# Mutating a minibinder against a DUF1885 protein

The target is a DUF1885 domain-containing protein from Bacillales: MNRSIFVKLVKGSKQSEISLQQVKDLLHKYIEIFNKDGEQFDWDGYHNAVFPYNLEIKKEDDTEYLYLNAKDPLYNYILIGVGTEGDSSFIQIVIPDEDHCTIGDRQKAVEFARYLGKQLKAEVKLFNDRVMYFNPRK

Our starting minibinder has 70 residues: QSLADYEALFERGFNAGYRPLLLLFYHRGLISAEQRERLLQRFDAVDPEDEEAQRRVFQRTIAILRRIEQ

Modelled complex:
Amino acid sequence: MNRSIFVKLVKGSKQSEISLQQVKDLLHKYIEIFNKDGEQFDWDGYHNAVFPYNLEIKKEDDTEYLYLNAKDPLYNYILIGVGTEGDSSFIQIVIPDEDHCTIGDRQKAVEFARYLGKQLKAEVKLFNDRVMYFNPRK
Amino acid sequence: QSLADYEALFERGFNAGYRPLLLLFYHRGLISAEQRERLLQRFDAVDPEDEEAQRRVFQRTIAILRRIEQ
Repeated sequence: MNRSIFVKLVKGSKQSEISLQQVKDLLHKYIEIFNKDGEQFDWDGYHNAVFPYNLEIKKEDDTEYLYLNAKDPLYNYILIGVGTEGDSSFIQIVIPDEDHCTIGDRQKAVEFARYLGKQLKAEVKLFNDRVMYFNPRK
Repeated sequence: QSLADYEALFERGFNAGYRPLLLLFYHRGLISAEQRERLLQRFDAVDPEDEEAQRRVFQRTIAILRRIEQ
């Protein structure tokens, strides 16, 4: 099973490079947007449903990444890193292997990829190799 | 709070909008525990990469809520 989604910064994207801190900031914005929407419902449970992970920065073998550790049994974890391909950056979203992956993690990985793709006007290569385009087409 | 508000939240958040909204509907007594579980199972059976299929599941939920309001 393909375990990664790639959010690729291409010509027409909002920027050509991205840092791990910028990805973290975009995820905090994701949380803020949906928590603000949830305020109209006066229900704290909405927040936990929107972002069912605790977000940590981890470092292994001189590589930093975001570790999204589940707060809810429907989820396990998601890893998010950044990398470069030629002159451009990409974000890589990784779900657990088959023995540990949940439908929840898979659903959220796609949701994060769509969000990041829209925010960055990027190309998103999904688990099934389909590509979503959020950049101006020229 | 109207059904249109829920539809707008779904479109803004897509999958992030559906599961939180379904849990909210249950929290507010708009659907039963059985309806919640059936709808969650239906949503979880859809390939997350198939946006049209996920949208169809959401629209079915809205249709159920419209019938209850009548």

Let's look at the site. On one side, the binder's first two helices meet an aromatic patch formed by target F34, F41, W43 and Y46. On the other, its third helix and the following loop meet a target helix bearing Q107, E111 and R114, and the nearby stretch from L126 to N128.

All structures and binding effects here are computed, not measured, and may be mistaken. Each round mutates the best design so far, which we call the template.

## Round 1: R12F, R28W, D44E

Should we change R to F at position 12, R to W at 28 and D to E at 44, predicted recognition deteriorates, so we keep the template.

Binder position 12 trades a salt bridge with target D37 for packing on F34. Binder W28 rests on target F41 but drops arginine's hydrogen bond to its backbone, and the longer E44 loses the hydrogen bond to target Q107. These polar losses may outweigh the new packing.

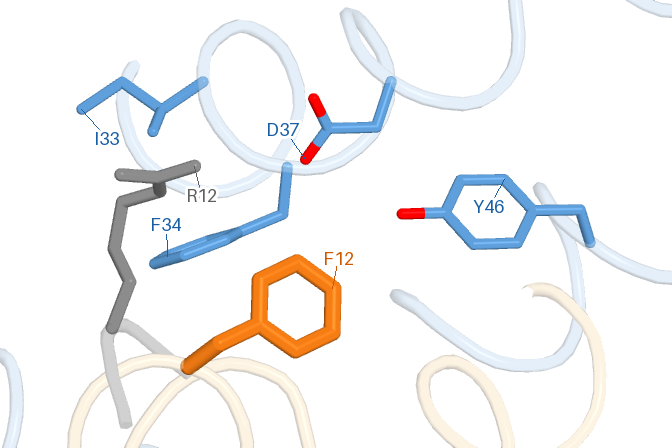
R12F with target I33, F34, D37 and Y46; the old side chain is gray, the new one orange and the target's residues blue. The close-ups each come from a single predicted structure, whose polar contacts are dashed; the text counts only contacts that most of the models share.

## Round 2: Q1M, A16W, Q54W

Substituting Q to M at position 1, A to W at 16 and Q to W at 54 sharply reduces predicted affinity. The template stays.

The binder can no longer be placed reliably. Its A16 had sat against target F34 and E111, where tryptophan may not fit, but the contacts of Q1 with target F41 and Q54 with target R114 are also at stake.

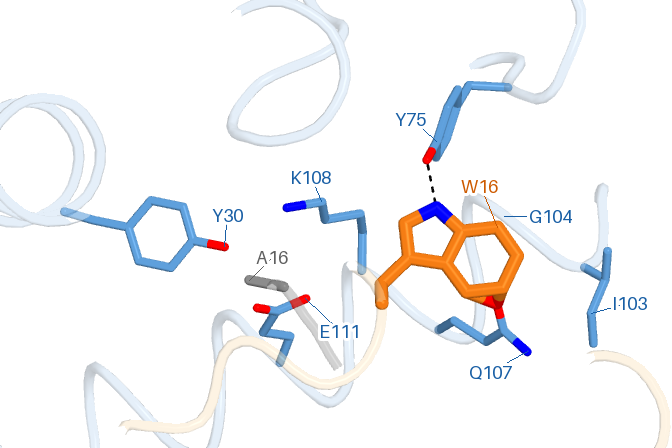
A16W among target Y30, Y75, Q107, K108 and E111.

## Round 3: L24V

Next is L to V at position 24, a predicted improvement that becomes our template.

This helix 2 residue lies against target F41 and W43 before and after, while binder Q1 picks up target Q40. A shorter hydrophobic side chain may sit more comfortably against those rings, though the contacts barely distinguish the two.

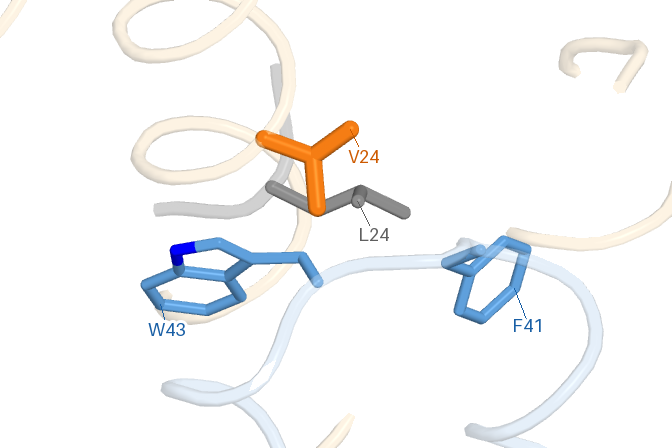
L24V beside target F41 and W43.

## Round 4: F14W, H27M

If we make F to W at position 14 and H to M at 27, predicted recognition deteriorates badly, and we discard both.

In helix 2, binder F14 had leaned on target R114, and H27 on target W43. The mutant has no dependable modelled position, so we cannot tell whether the larger ring or the lost histidine is responsible.

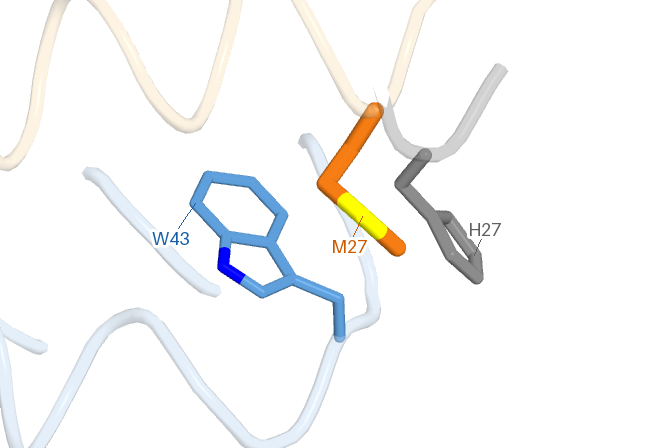
H27M beside target W43.

## Round 5: E49G, E51S

The substitutions E to G at position 49 and E to S at 51 greatly reduce predicted affinity. Neither is kept.

Binder E49 had reached from its loop to form a salt bridge with target R106 and hydrogen bonds to the backbone of F127 and N128; binder E51 only grazed the target. No trustworthy complex emerges. Glycine removes that well-connected side chain and loosens the loop, making it the likelier culprit.

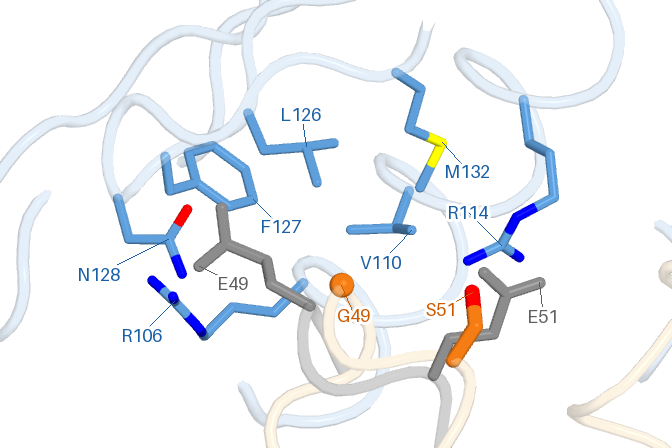
E49G and E51S with target R106, R114, L126, F127, N128 and M132.

## Round 6: A16I

Now A to I at position 16: a large predicted regression, leaving the template in place.

Isoleucine still touches target F34 and adds a backbone hydrogen bond to K108, but binder Q1 and F43 lose target Q40 and Q107. Together with the tryptophan result, this suggests that bulk here disturbs how helix 2 seats.

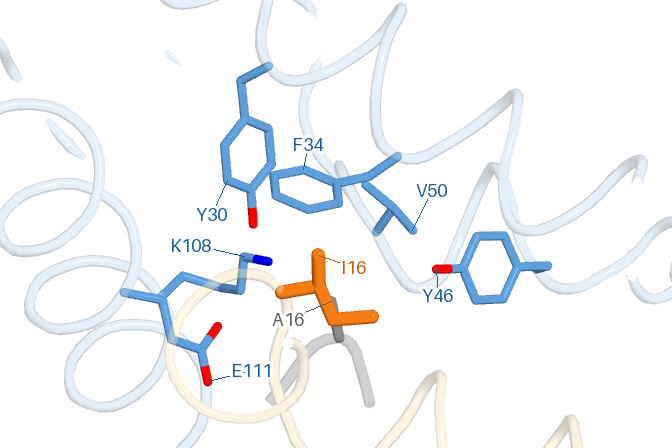
A16I among target Y30, F34, Y46, V50, K108 and E111.

## Round 7: E11Q, L23F, F43V

Should we make E to Q at position 11, L to F at 23 and F to V at 43, predicted recognition falls steeply. We keep none.

Binder position 11 has no lasting contact either way, and 23 stays on target W43. The visible loss is in helix 3, where V43 hardly reaches target Q107. Losing the phenylalanine's broad face plausibly contributes.

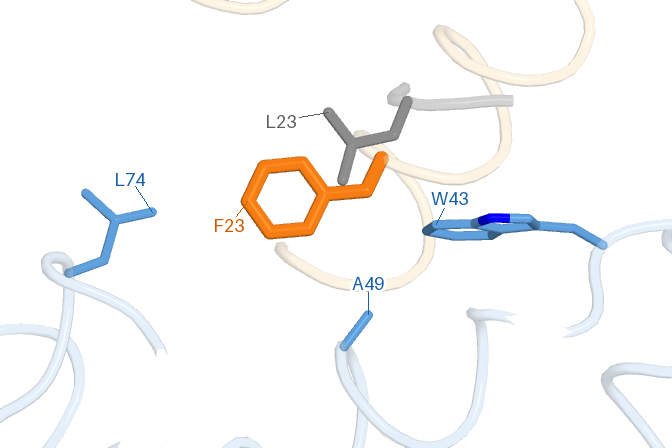
L23F near target W43, A49 and L74.

## Round 8: Y6K, E51D, Q54M

Substituting Y to K at position 6, E to D at 51 and Q to M at 54 lowers predicted affinity, so the template stands.

Binder D51 gains a salt bridge with target R114, but M54 loses a faint contact there, and binder P48 leaves target I103. Binder K6 still meets target F41, though without an aromatic ring. A new charge pair does not guarantee a net gain.

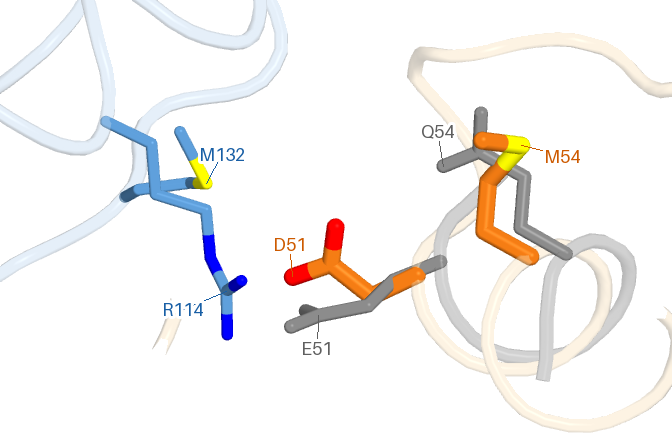
E51D and Q54M with target R114 and M132.

## Round 9: N15S, V24H

We come to N to S at position 15 and V to H at 24, a large predicted improvement. Both enter the template.

Binder N15 only brushed target K108 and E111. Serine nestles against Q107 and hydrogen-bonds to E111 through both hydroxyl and backbone. Binder H24 keeps target W43 but leaves F41, and binder H27 and R28 lose contacts too. A compact donor facing a carboxylate is an appealing explanation, although neither mutation is tested alone.

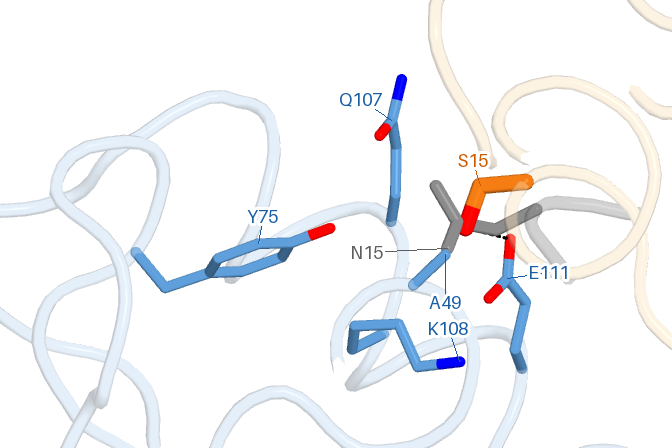
N15S among target A49, Y75, Q107, K108 and E111.

## Round 10: F14P

If we change F to P at position 14, predicted recognition continues essentially unaltered, and so does the template.

Proline keeps target E111 and gives up R114, while binder H24 slips off target W43. The aromatic ring seems dispensable, and proline is often tolerated at the start of a helix.

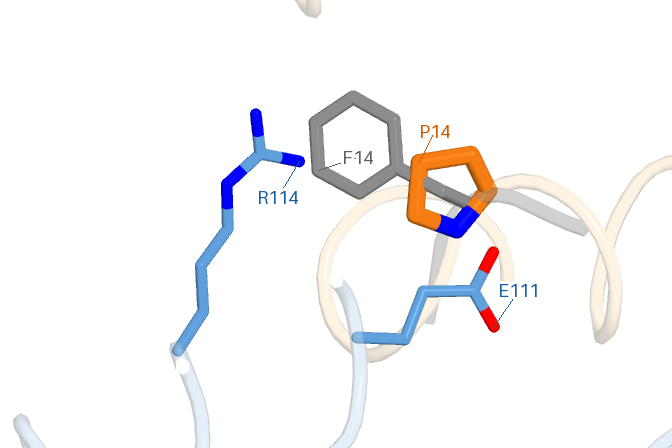
F14P beside target E111 and R114.

## Round 11: Q1M, R12F, F14P

The substitutions Q to M at position 1, R to F at 12 and F to P at 14 are about neutral for predicted affinity. We do not adopt them.

Binder M1 stays on target F41, and P14 again touches only E111. Binder F12 exchanges target F34 and the D37 salt bridge for Y30, I33 and Y115, so hydrophobic packing may offset the charge pair here.

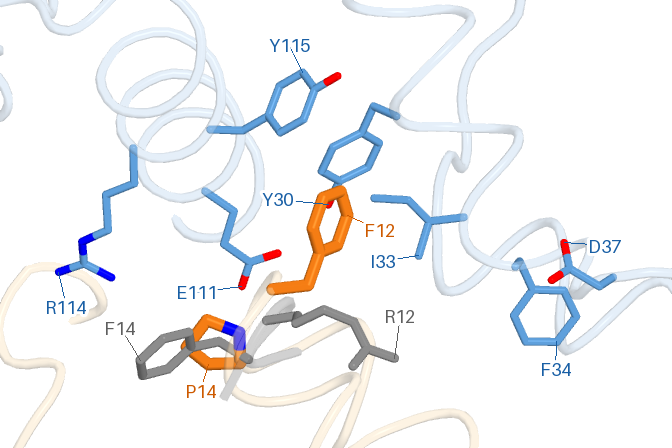
R12F and F14P with target Y30, I33, F34, D37, E111, R114 and Y115.

## Round 12: L9Y, R12F

Now L to Y at position 9 with R to F at 12: a predicted regression, which we set aside.

Binder Y9 keeps target D37 but swaps Y46 for F41. Binder F12 again loses the salt bridge, now lying against target R114, Y115 and K118, and binder F10 arrives on target F34 and Y46. The added rings appear to shift helix 1 unprofitably.

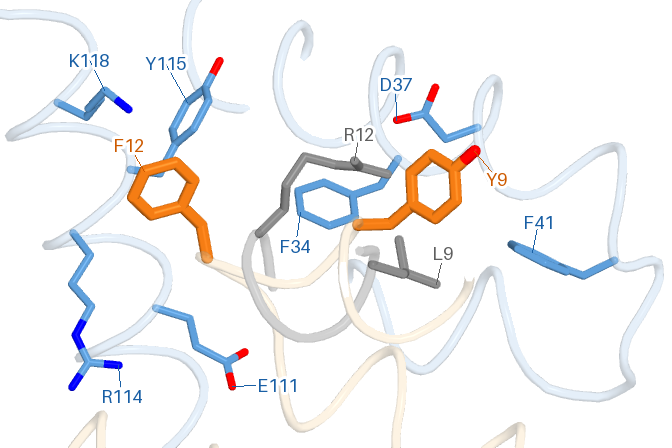
R12F and L9Y with target F34, D37, F41, E111, R114, Y115 and K118.

## Round 13: P20L

Should we make P to L at position 20, predicted recognition deteriorates, and the template keeps its proline.

Within helix 2, leucine holds target Y46 and A49 but loses W43. Binder L9 and A16 also part from target Y46 and V50. In this setting, the longer side chain may unsettle its neighbors.

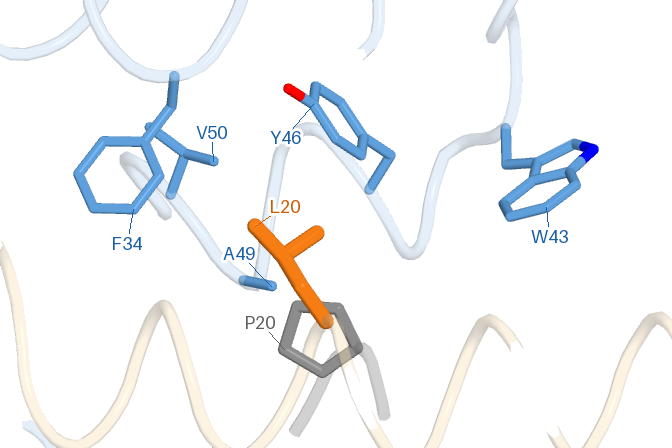
P20L among target F34, W43, Y46, A49 and V50.

## Round 14: L3F, F14P, P20L

Substituting L to F at position 3, F to P at 14 and P to L at 20 enhances predicted affinity. All three join the template.

Binder position 3 makes no persistent contact, and P14 rests on target E111. Binder L20 again leaves target W43, but now adds F34 and V50 to Y46 and A49. Binder S15 switches its side-chain hydrogen bond to target Q107, and A16 gains a backbone bond to E111.

Alone, P14 is neutral and L20 unfavorable. Perhaps moving the proline toward the helix start lets leucine settle into the hydrophobic patch, though F3 could also contribute.

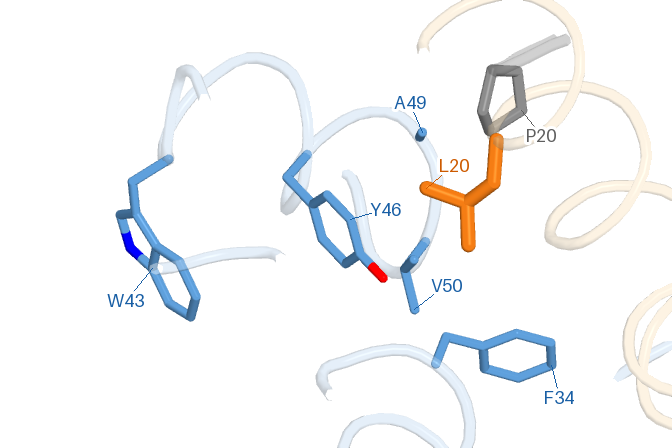
P20L with target F34, W43, Y46, A49 and V50.

## Round 15: E11A

Next, E to A at position 11 brings no real predicted change, and the template stands.

This helix 1 glutamate only skims target K118, and alanine lets go, so there seems little to lose. Binder H27 gains a hydrogen bond to target W43, and E49 a salt bridge with target R106, without evident benefit.

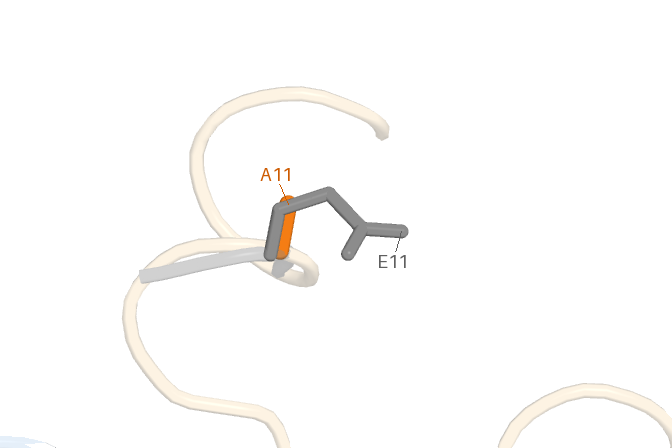
E11A, with no target residue close enough to draw.

## Round 16: P14L

If we change P to L at position 14, predicted recognition worsens, so proline stays.

Leucine adds target R114 to E111, yet binder S15 loses its hydrogen bond to target Q107, and A16 loses both target F34 and its bond to E111. With L20 present, proline may matter mainly for positioning the residues that follow.

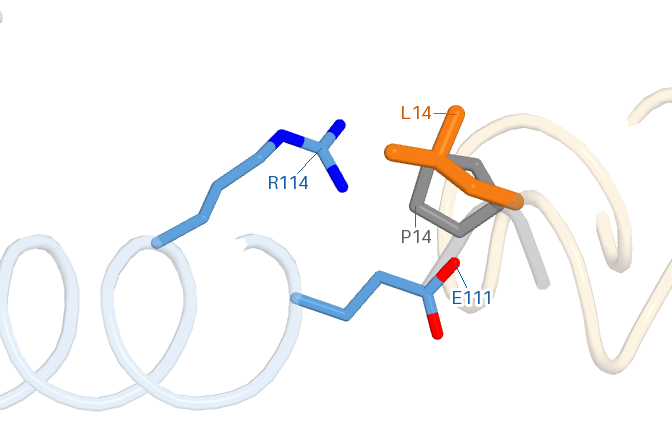
P14L beside target E111 and R114.

## Round 17: H24I, E49N

The substitutions H to I at position 24 and E to N at 49 strongly reduce predicted affinity. Neither is retained.

Binder position 24 touches target F41 either way. The shorter, neutral N49 keeps contact with target N128 and R130, but loses packing on L126 and F127 and the hydrogen bonds to the F127 and N128 backbone. Binder L9 and A16 also leave target F34. As with glycine, suspicion falls on position 49.

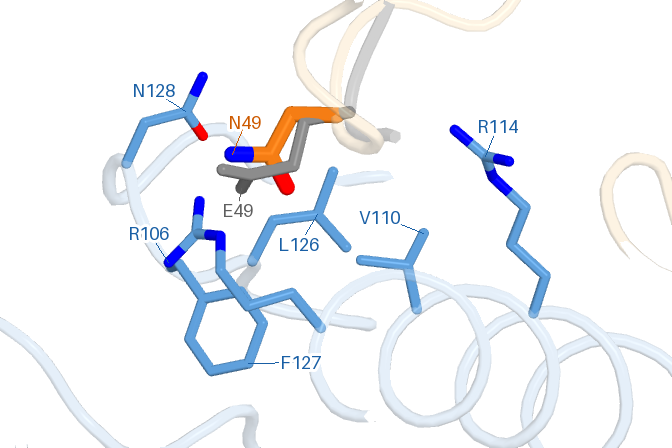
E49N with target R106, V110, R114, L126, F127 and N128.

## What this target wants

The best design comes from round 14, with a confidently modelled interface and far better predicted binding than the start. It carries L to F at position 3, F to P at 14, N to S at 15, P to L at 20 and L to H at 24.

Here is its sequence: QSFADYEALFERGPSAGYRLLLLHFYHRGLISAEQRERLLQRFDAVDPEDEEAQRRVFQRTIAILRRIEQ

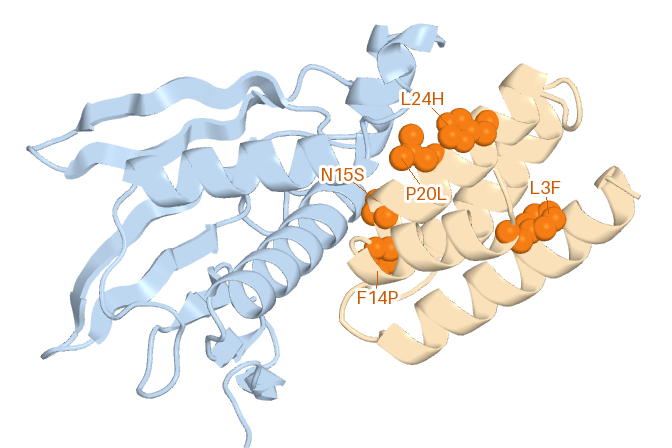
The whole final complex, target in pale blue and binder in pale orange, with side chains that differ from the start as orange spheres.

Along binder helix 2, the predictions favor small residues at 15 and 16: serine hydrogen-bonding to target Q107 and E111, and alanine against F34. They favor leucine at 20, on target F34, Y46, A49 and V50, when accompanied by P14 and F3. Binder L9 and H24 complete this side, on target F34 and F41.

Across the site, they favor keeping binder F43 and D44 at target Q107, the untested P48 against the target helix, and glutamate at 49 reaching the backbone of target F127 and N128. The evidence for 43, 44 and 49 comes only from combined mutations.

The predictions argue against bulk at binder position 16, shortening 43 or 49, and placing leucine at 20 without its companion mutations.